Designing an antibody Fv against a Streptomyces nitroreductase-family protein

How does an antibody grip a surface that mixes acids, bases and exposed backbone? This site spans a helix, nearby loops and strands, and polar groups that give up water on binding need new partners. The target is a nitroreductase/quinone reductase family protein, or possibly one domain of it, from an unclassified Streptomyces.

Target sequence: MTSSIEEIITRFRANGGEVGGPFAGKHILLLHTVGRRSGQPLVNPLLYLTEGEALVVAGVNGGAEHDPQWVADLVAAGRATVELPDRQVVVRPYVLRGGDEYDRLYVRLLEYWSDLRAYSARAPRTIPIIKLERLAPAGCRVA

Starting design: VH: QVQLVQSGAEVKKPGSSVKVSCKVSGGSIRNYVINWVRQAPGQGLEWMGRIAPSVGIANYAQKFQGRVTITADESTSTAYMELSSLRSEDTAVYYCARNDNPFALDIWGQGTMVTVSS VL: DIQMTQSPSSLSASVGDRVTITCQASQDIYTNLNWYQHKPGKAPNLLISDATSLQTGVPSRFSGSGSGTHFTFTISSLQPEDIATYYCQHLNYRRPATFGQGTKLEIK

In silico complex, binder last:
């Protein structure tokens, strides 16, 4: 039932952002990063929600011991391109690992995607929440 | 370097079908979206449809729905466009084109002239 | 569906002239607007993507601007090899590709 990352990306691009499976009806973005060690471009499909002008994602990595590589790659670059079904935007990351804003956004993410609770319980770390704030020229709005 | 190479010109009778091929060389068709665009004499560019070969999703312009079938064969890195029930108005140059930039058609085939005449 | 309206449908200009072509979208399409050059006997050639991004190898005399519903394509100093029909085009993953009707550019 789980599609490969390549299949998810292709479905996203061919099907108006709808990837099906466990993400049916969910908002997905494609985060473009560069591996900080390899220098290779990577595309990371992520579930997100919108808050104001920001796109909010989480470094879940299936509840694994370590953050997904894209978190470190994104922080190292300081910016990235987000591919949406209807546009591309350039973003700056703001990583949250605790505090009042973290707690508030965690509740919003959990309401949107209840599986987050199980992954948080499994992870021996605080799942980071990343706000992706647009750097694009005025007139570019996220969906 | 990626190139799209199309099949040769065709002359067809009204009511018949045509199948134009588009072979990807210098790369793999697997992760591309292949679009078909035509231009009738004296007219502008007209999008017909597209296919994502690796997942088998095809979309068609409403005007061509029911007459056009777009397919692909990953083993030969070739996409196909078949247009049935041909009319003289279907006389056109038919192009295939790739999405590489998320929202642009950056590489085009050389075009295939299809002439529909009695 | 989105309607793309180009203006003018044809124009004639002299070598060295500044040429401007406009494209109007029926809905807000952000910067998702491309410009193509189509010369007789050749395949269309992508010049500008995402309203303003010049493709590799395209001369700097070509430029694009705009966002939302109004877009402009400019040739700063017309050259003889620029004789072509120019098309604007909108595409995203939720919509069929939509071309403007084209602008035929001729040299006086």
């Amino acid at each position: 039932m789980t599609s490969s990352i390549e299949e998810i990306i292709t479905r996203f691009r061919a099907n108006g952002g709808e990837v099906g499976g466990p993400f049916a009806g969910k908002h997905i973005l494609l985060l473009h990063t560069v591996g900080r060690r390899s220098g290779q471009p990577l595309v990371n499909p992520l579930l997100y929600l919108t808050e104001g002008e920001a796109l909010v994602v989480a470094g879940v990595n299936g509840g694994a011991e370590h953050d997904p590589q894209w978190v470190a790659d994104l922080v190292a670059a300081g910016r990235a391109t987000v591919e949406l079904p209807d546009r591309q935007v350039v973003v700056r990351p703001y990583v949250l690992r605790g505090g009042d804003e973290y707690d508030r956004l965690y509740v919003r993410l959990l309401e949107y995607w209840s599986d987050l609770r199980a992954y948080s319980a499994r992870a021996p770390r605080t799942i980071p929440i990343i706000k992706l704030e647009r750097l694009a020229p005025a007139g570019c709005r996220v969906a | 370097q990626v190139q799209l190479v199309q099949s040769g010109a065709e002359v067809k009778k009204p009511g018949s079908s045509v199948k134009v091929s588009c072979k990807v060389s210098g790369g793999s068709i697997r992760n591309y979206v292949i679009n078909w665009v035509r231009q009738a004499p004296g007219q502008g560019l007209e999008w017909m449809g597209r296919i994502a070969p690796s997942v088998g999703i095809a979309n068609y312009a409403q005007k061509f729905q029911g007459r056009v079938t777009i397919t692909a064969d990953e083993s030969t890195s070739t996409a196909y466009m078949e247009l049935s029930s041909l009319r003289s108005e279907d006389t056109a140059v038919y192009y295939c084109a790739r999405n590489d930039n998320p929202f642009a058609l950056d590489i085009w085939g050389q075009g295939t002239m299809v002439t529909v005449s009695s | 569906d989105i309607q793309m309206t180009q203006s003018p449908s044809s124009l004639s200009a002299s070598v060295g002239d500044r040429v401007t072509i406009t494209c109007q979208a029926s809905q807000d399409i952000y910067t998702n607007l491309n410009w193509y050059q189509h010369k007789p006997g050749k395949a269309p050639n992508l010049l500008i993507s995402d309203a303003t991004s010049l493709q590799t190898g395209v001369p700097s005399r070509f430029s694009g601007s705009g966002s939302g519903t109004h877009f402009t394509f400019t040739i700063s100093s017309l050259q003889p090899e620029d004789i072509a029909t120019y098309y604007c085009q909108h595409l995203n993953y939720r919509r069929p590709a939509t071309f403007g009707q084209g602008t035929k550019l001729e040299i006086k």

All structures here are computed models, and all binding outcomes are predictions drawn from them. Numbering runs sequentially along each chain, and binder residues are marked VH or VL. Each round alters the template, the best design so far.

Round 1. What do the larger side chains of VH A52V and VL Y93W do? Result: The pair is strongly disfavored by the calculation. In the template, VH Ala52 grazes target Thr10 and Ala14. VL Tyr93 lies against target Phe12, Arg13, Glu83 and Pro85, hydrogen-bonding to Glu83 and, backbone to backbone, to Gly16 and Pro85. Either enlargement might cause crowding, but the variant yields no reliable complex to inspect.

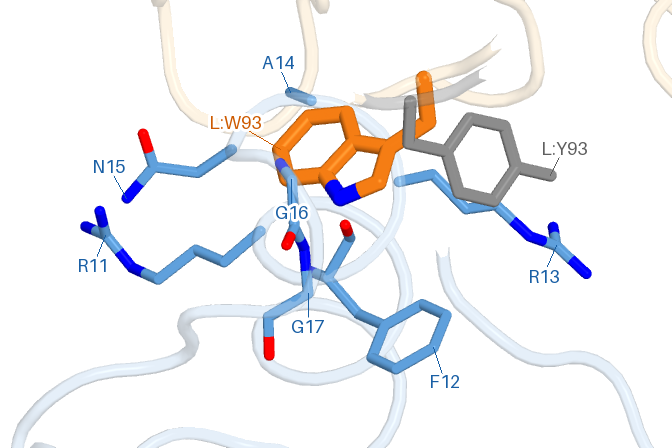
VL Y93W overlaid on the template pose near target Phe12, Arg13 and Gly16, with the old side chain gray, the new one orange and the target blue. Here and below, any dashes link polar atoms that lie close in one sampled model; some don't hold up in repeat predictions, and the text doesn't count them.

Round 2. How do VH N99R, VH P102V and VL Y93N fare together? Result: Predicted binding is much weaker. VH Asn99 has no stable contact to lose, whereas VH Pro102 rests on target Glu83 and VL Tyr93 has many partners. The variant cannot be placed with confidence, and no single substitution can be blamed.

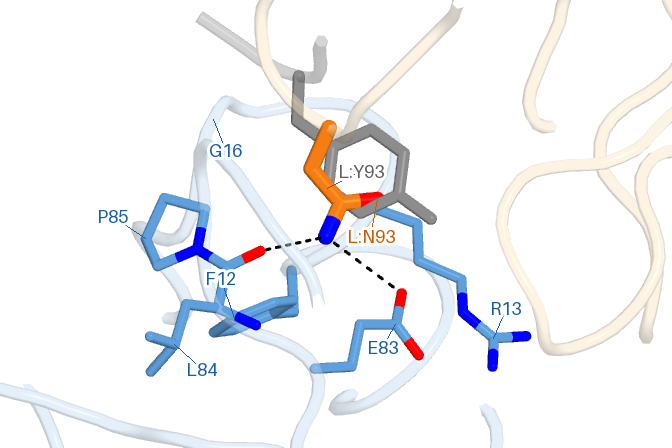
VL Y93N with target Phe12, Arg13, Glu83 and Pro85.

Round 3. What follows from VH S54L, N99M and L105F? Result: The calculation disfavors them heavily, leaving the binding geometry uncertain. VH Ser54 only brushes target Thr10, and the other two residues make no lasting target contact, so the contacts do not explain the loss.

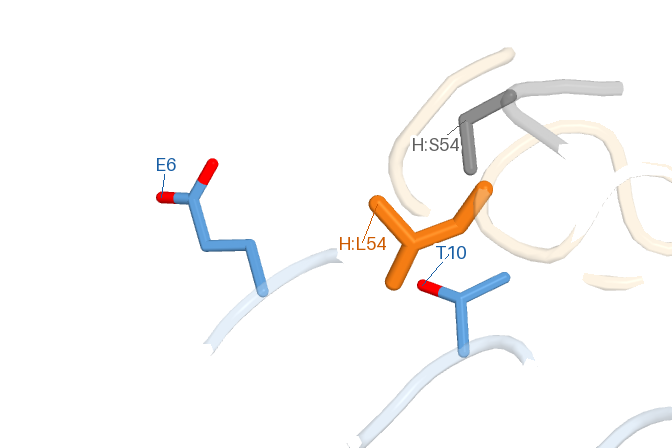
VH S54L overlaid on the template pose beside target Glu6 and Thr10.

Round 4. What happens with VH V55A alone? Result: The design is predicted to bind far more weakly and has no dependable pose. VH Val55 sits against Thr10 and Arg11 of the target helix. Alanine is two methyl groups smaller, suggesting that this nonpolar cover matters even on polar residues.

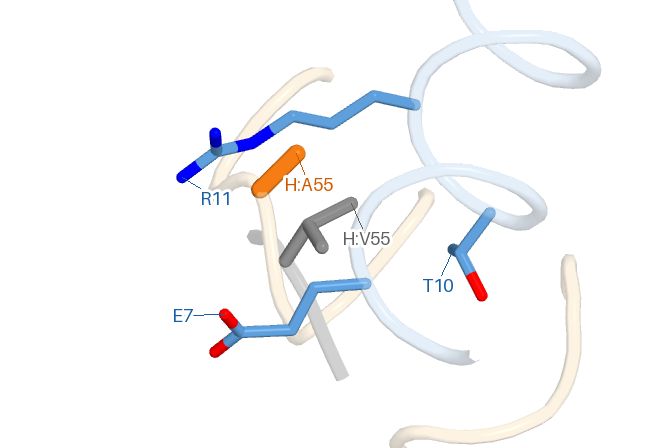
VH V55A with target Glu7, Thr10 and Arg11.

Round 5. How does the interface take VH I57V and P102Y? Result: This variant is sharply disfavored by the calculation. VH Ile57 covers target Ala14 and Asn15, and VH Pro102 meets target Glu83. Valine may reach less well, or tyrosine may disturb the loop; without a trustworthy complex, both remain guesses.

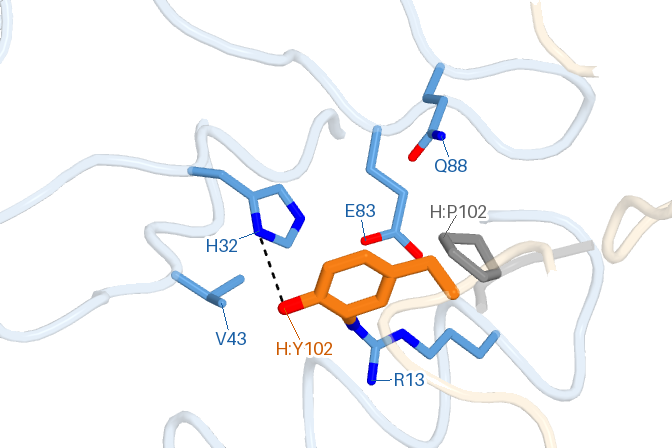
VH P102Y with target Arg13, His32, Val43, Glu83 and Gln88.

Round 6. What comes of VH R30H, VL Y30M and VL Y93Q? Result: Much weaker binding is predicted, with no settled orientation. VH Arg30 has no steady partner here, but the variant removes two contacting rings: VL Tyr30 on target Arg87, and VL Tyr93. Their separate costs are unknown.

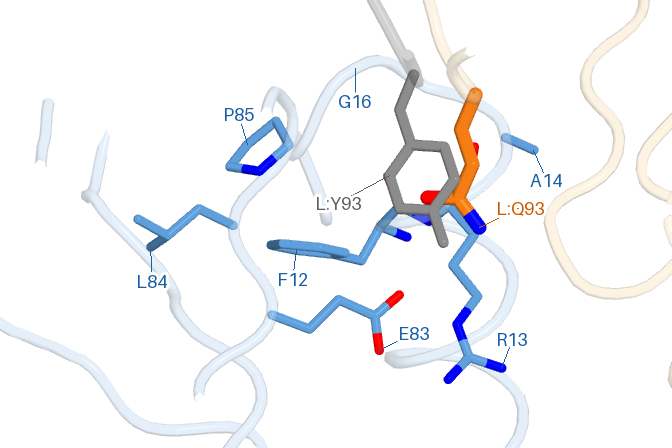
VL Y93Q overlaid on the template pose near target Arg13, Gly16, Glu83 and Pro85.

Round 7. What if VH V33I accompanies VL Y93N? Result: The pair is favored by the calculation and becomes the template. VH Ile33 reaches target Arg13 and Ala14, where valine had no consistent contact. VL Asn93 packs less widely than tyrosine but keeps the hydrogen bonds to target Gly16, Pro85 and Glu83. Elsewhere, VH Arg30 gains a salt bridge to target Glu7, and VH Arg50 hydrogen-bonds to the target backbone at Arg13 and Ala14. Neither substitution earns sole credit, but Y93N, also present in round 2, evidently suits some contexts.

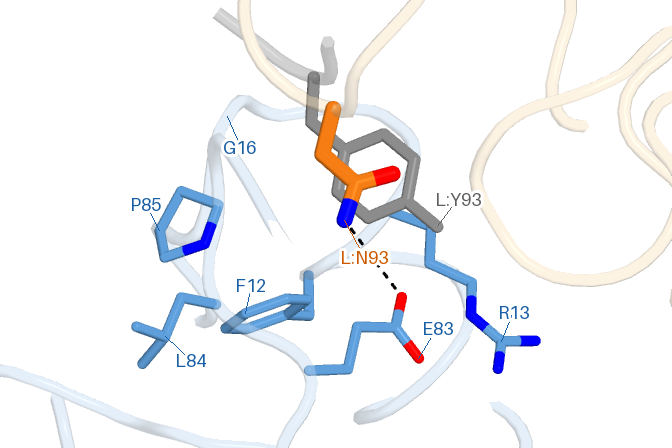
VL Y93N with target Phe12, Arg13, Gly16, Glu83 and Pro85.

Round 8. How do the conservative substitutions VH V55I and VL R94K compare? Result: The variant is predicted to bind more weakly. VH Ile55 still touches target Thr10 and Arg11, but VH Ile57 loses target Ala14. VL Lys94 stays against target Gly16 and Pro85, yet lacks arginine's hydrogen bond to the Gly16 backbone. Either loss could contribute.

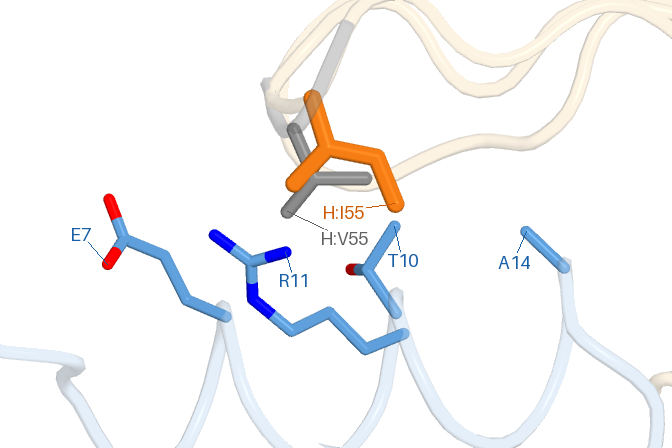
VH V55I with target Glu7, Thr10, Arg11 and Ala14.

Round 9. What about VH F103G, VL N92E and VL R94K? Result: The calculation strongly disfavors the trio and finds no convincing pose. Glycine removes the VH Phe103 ring from target Glu83, Arg87 and Gln88. VL Asn92 hydrogen-bonds to the backbone of target Asp86, whose charge could repel glutamate. R94K may again cost a hydrogen bond.

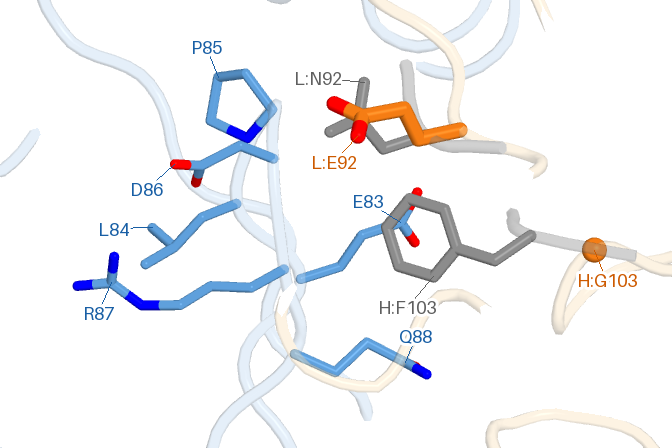
VH F103G and VL N92E overlaid on the template pose near target Glu83, Asp86, Arg87 and Gln88.

Round 10. Where do VH N31D, VH P102I and VL N93T lead? Result: Predicted binding falls steeply, and the complex is unresolved. VH Asn31 lightly touches target Glu6, so aspartate may bring like charges together. The variant also alters VH Pro102 and VL Asn93, both in contact with target Glu83, so the cause is unclear.

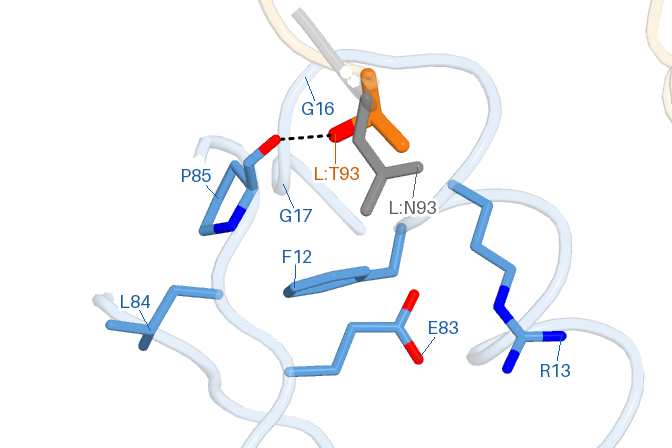
VL N93T with target Arg13, Gly16, Glu83 and Pro85.

Round 11. What does VH N99R do by itself? Result: It is predicted to bind more tightly and is carried forward. Where asparagine had no regular partner, VH Arg99 forms a salt bridge with target Glu83, lies against target Arg13 and hydrogen-bonds to its backbone. These gains apparently outweigh having two positive charges close together. VL Asp50 adds a hydrogen bond to target Gln88, and VL Asn93 gains target Phe12 and the Leu84 backbone. Meanwhile, VH Arg50 lets go of the target Arg13 backbone, and VH Pro102 leaves Glu83.

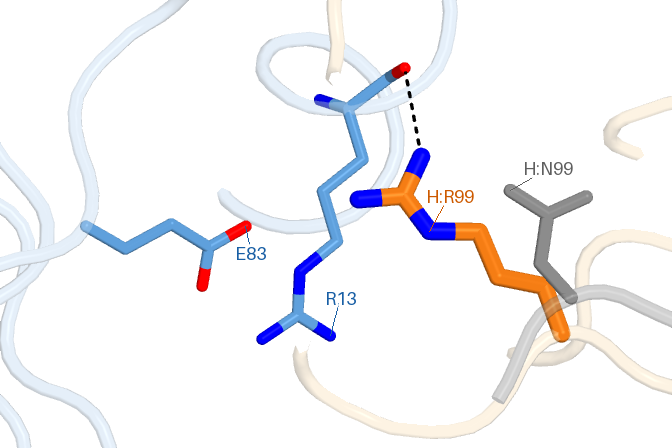
VH N99R with target Arg13 and Glu83.

Round 12. What is the effect of VH N101T? Result: The prediction is essentially unchanged, and the template stays. VH Asn101 touches and hydrogen-bonds to target Arg13, while threonine keeps no steady contact. That bond seems to add little, perhaps because water can replace it.

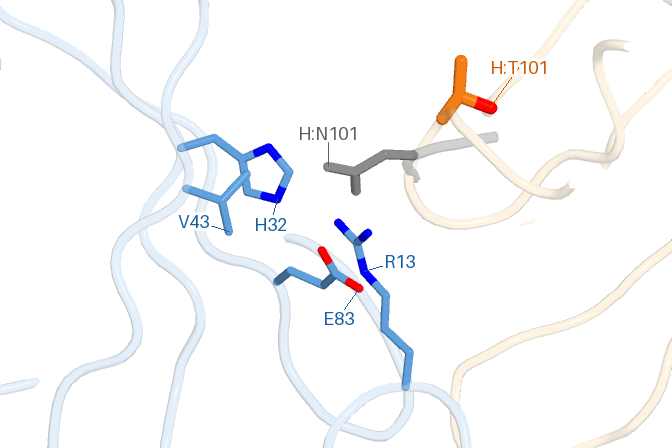
VH N101T with target Arg13, His32, Val43 and Glu83.

Round 13. How do VH R30Y and VL Y30M perform? Result: They are heavily disfavored by the calculation, with no reliable placement. Tyrosine cannot reproduce the salt bridge from VH Arg30 to target Glu7, and methionine replaces the VL ring on target Arg87. Y30M also appears in round 6, but both times VH Arg30 changes too.

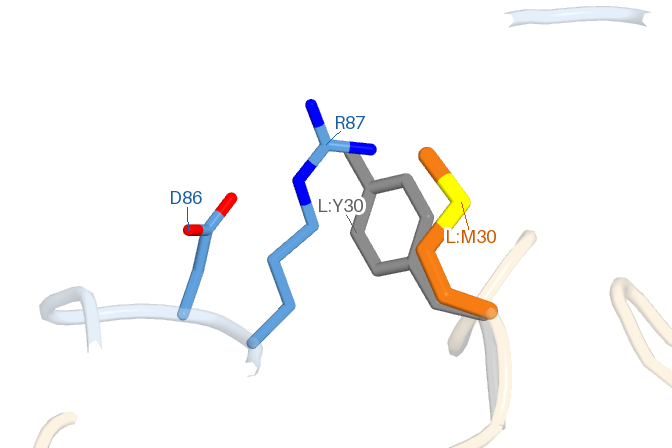
VL Y30M overlaid on the template pose beside target Asp86 and Arg87.

Round 14. What do VH N31S, VH P102V and VL D28W bring? Result: Tighter binding is predicted, and all three enter the template. VH Ser31 touches target Glu6 as asparagine did, VH Val102 gives up proline's contact with target Gln88, and VL position 28 has no stable contact before or after. The benefit may be indirect: VH Arg30 adds packing and a salt bridge with target Glu6, and the VH Asp100 backbone hydrogen-bonds to target Arg13.

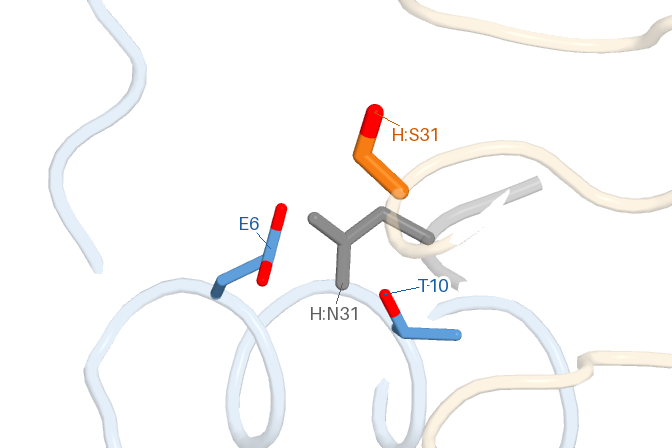
VH N31S with target Glu6 and Thr10.

Round 15. What happens with VH R99P, VH F103L and VL N92T? Result: The variant is predicted to bind much more weakly, and its pose is indeterminate. Proline cannot keep the salt bridge to target Glu83, leucine offers target Arg87 and Gln88 no flat ring, and threonine may miss the target Asp86 backbone. Any of these could matter.

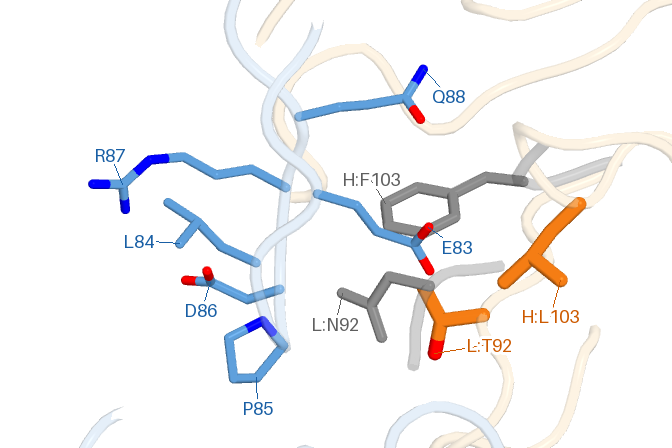
VH F103L and VL N92T overlaid on the template pose near target Glu83, Asp86, Arg87 and Gln88.

The best design comes from round 14. It carries VH N31S, V33I, N99R and P102V with VL D28W and Y93N, has a confidently modeled interface, and is strongly favored over the start by the calculation.

Final design: VH: QVQLVQSGAEVKKPGSSVKVSCKVSGGSIRSYIINWVRQAPGQGLEWMGRIAPSVGIANYAQKFQGRVTITADESTSTAYMELSSLRSEDTAVYYCARRDNVFALDIWGQGTMVTVSS VL: DIQMTQSPSSLSASVGDRVTITCQASQWIYTNLNWYQHKPGKAPNLLISDATSLQTGVPSRFSGSGSGTHFTFTISSLQPEDIATYYCQHLNNRRPATFGQGTKLEIK

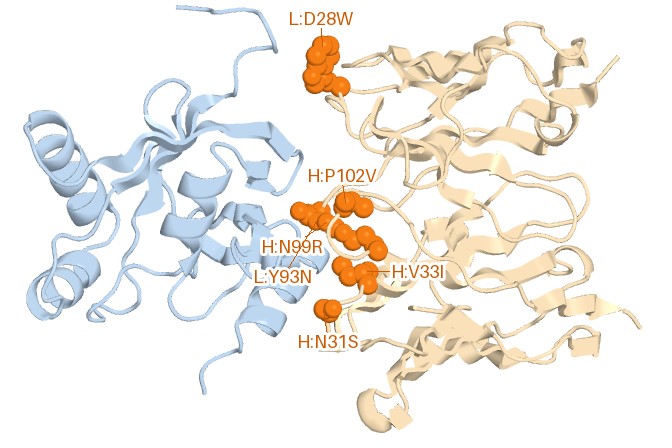
The final complex, with the target pale blue, the binder pale orange and side chains that differ from the start as orange spheres.

What does this target want? The predictions favor positive charge facing its acids: VH Arg99 at Glu83, and VH Arg30 at Glu6 and Glu7. They favor branched nonpolar cover from VH Ile33, Val55 and Ile57 along the target's Thr10 to Asn15, and the rings of VH Phe103 and VL Tyr30 against its Arg87. Its loop backbone at Gly16 and Leu84 to Asp86 takes hydrogen bonds from VL Asn32, Asn92, Asn93 and Arg94, while VH Arg50 bonds to its Ala14 backbone.

Single substitutions give the firmest guidance: the predictions favor arginine at VH 99, tolerate threonine at VH 101 and argue against shrinking VH Val55. Removing those two rings, or placing acids beside target Glu6 or Asp86, also looks unfavorable, though that evidence comes only from combinations. A disfavored combination can still hide usable parts, since all three substitutions of round 2 appear in the final design.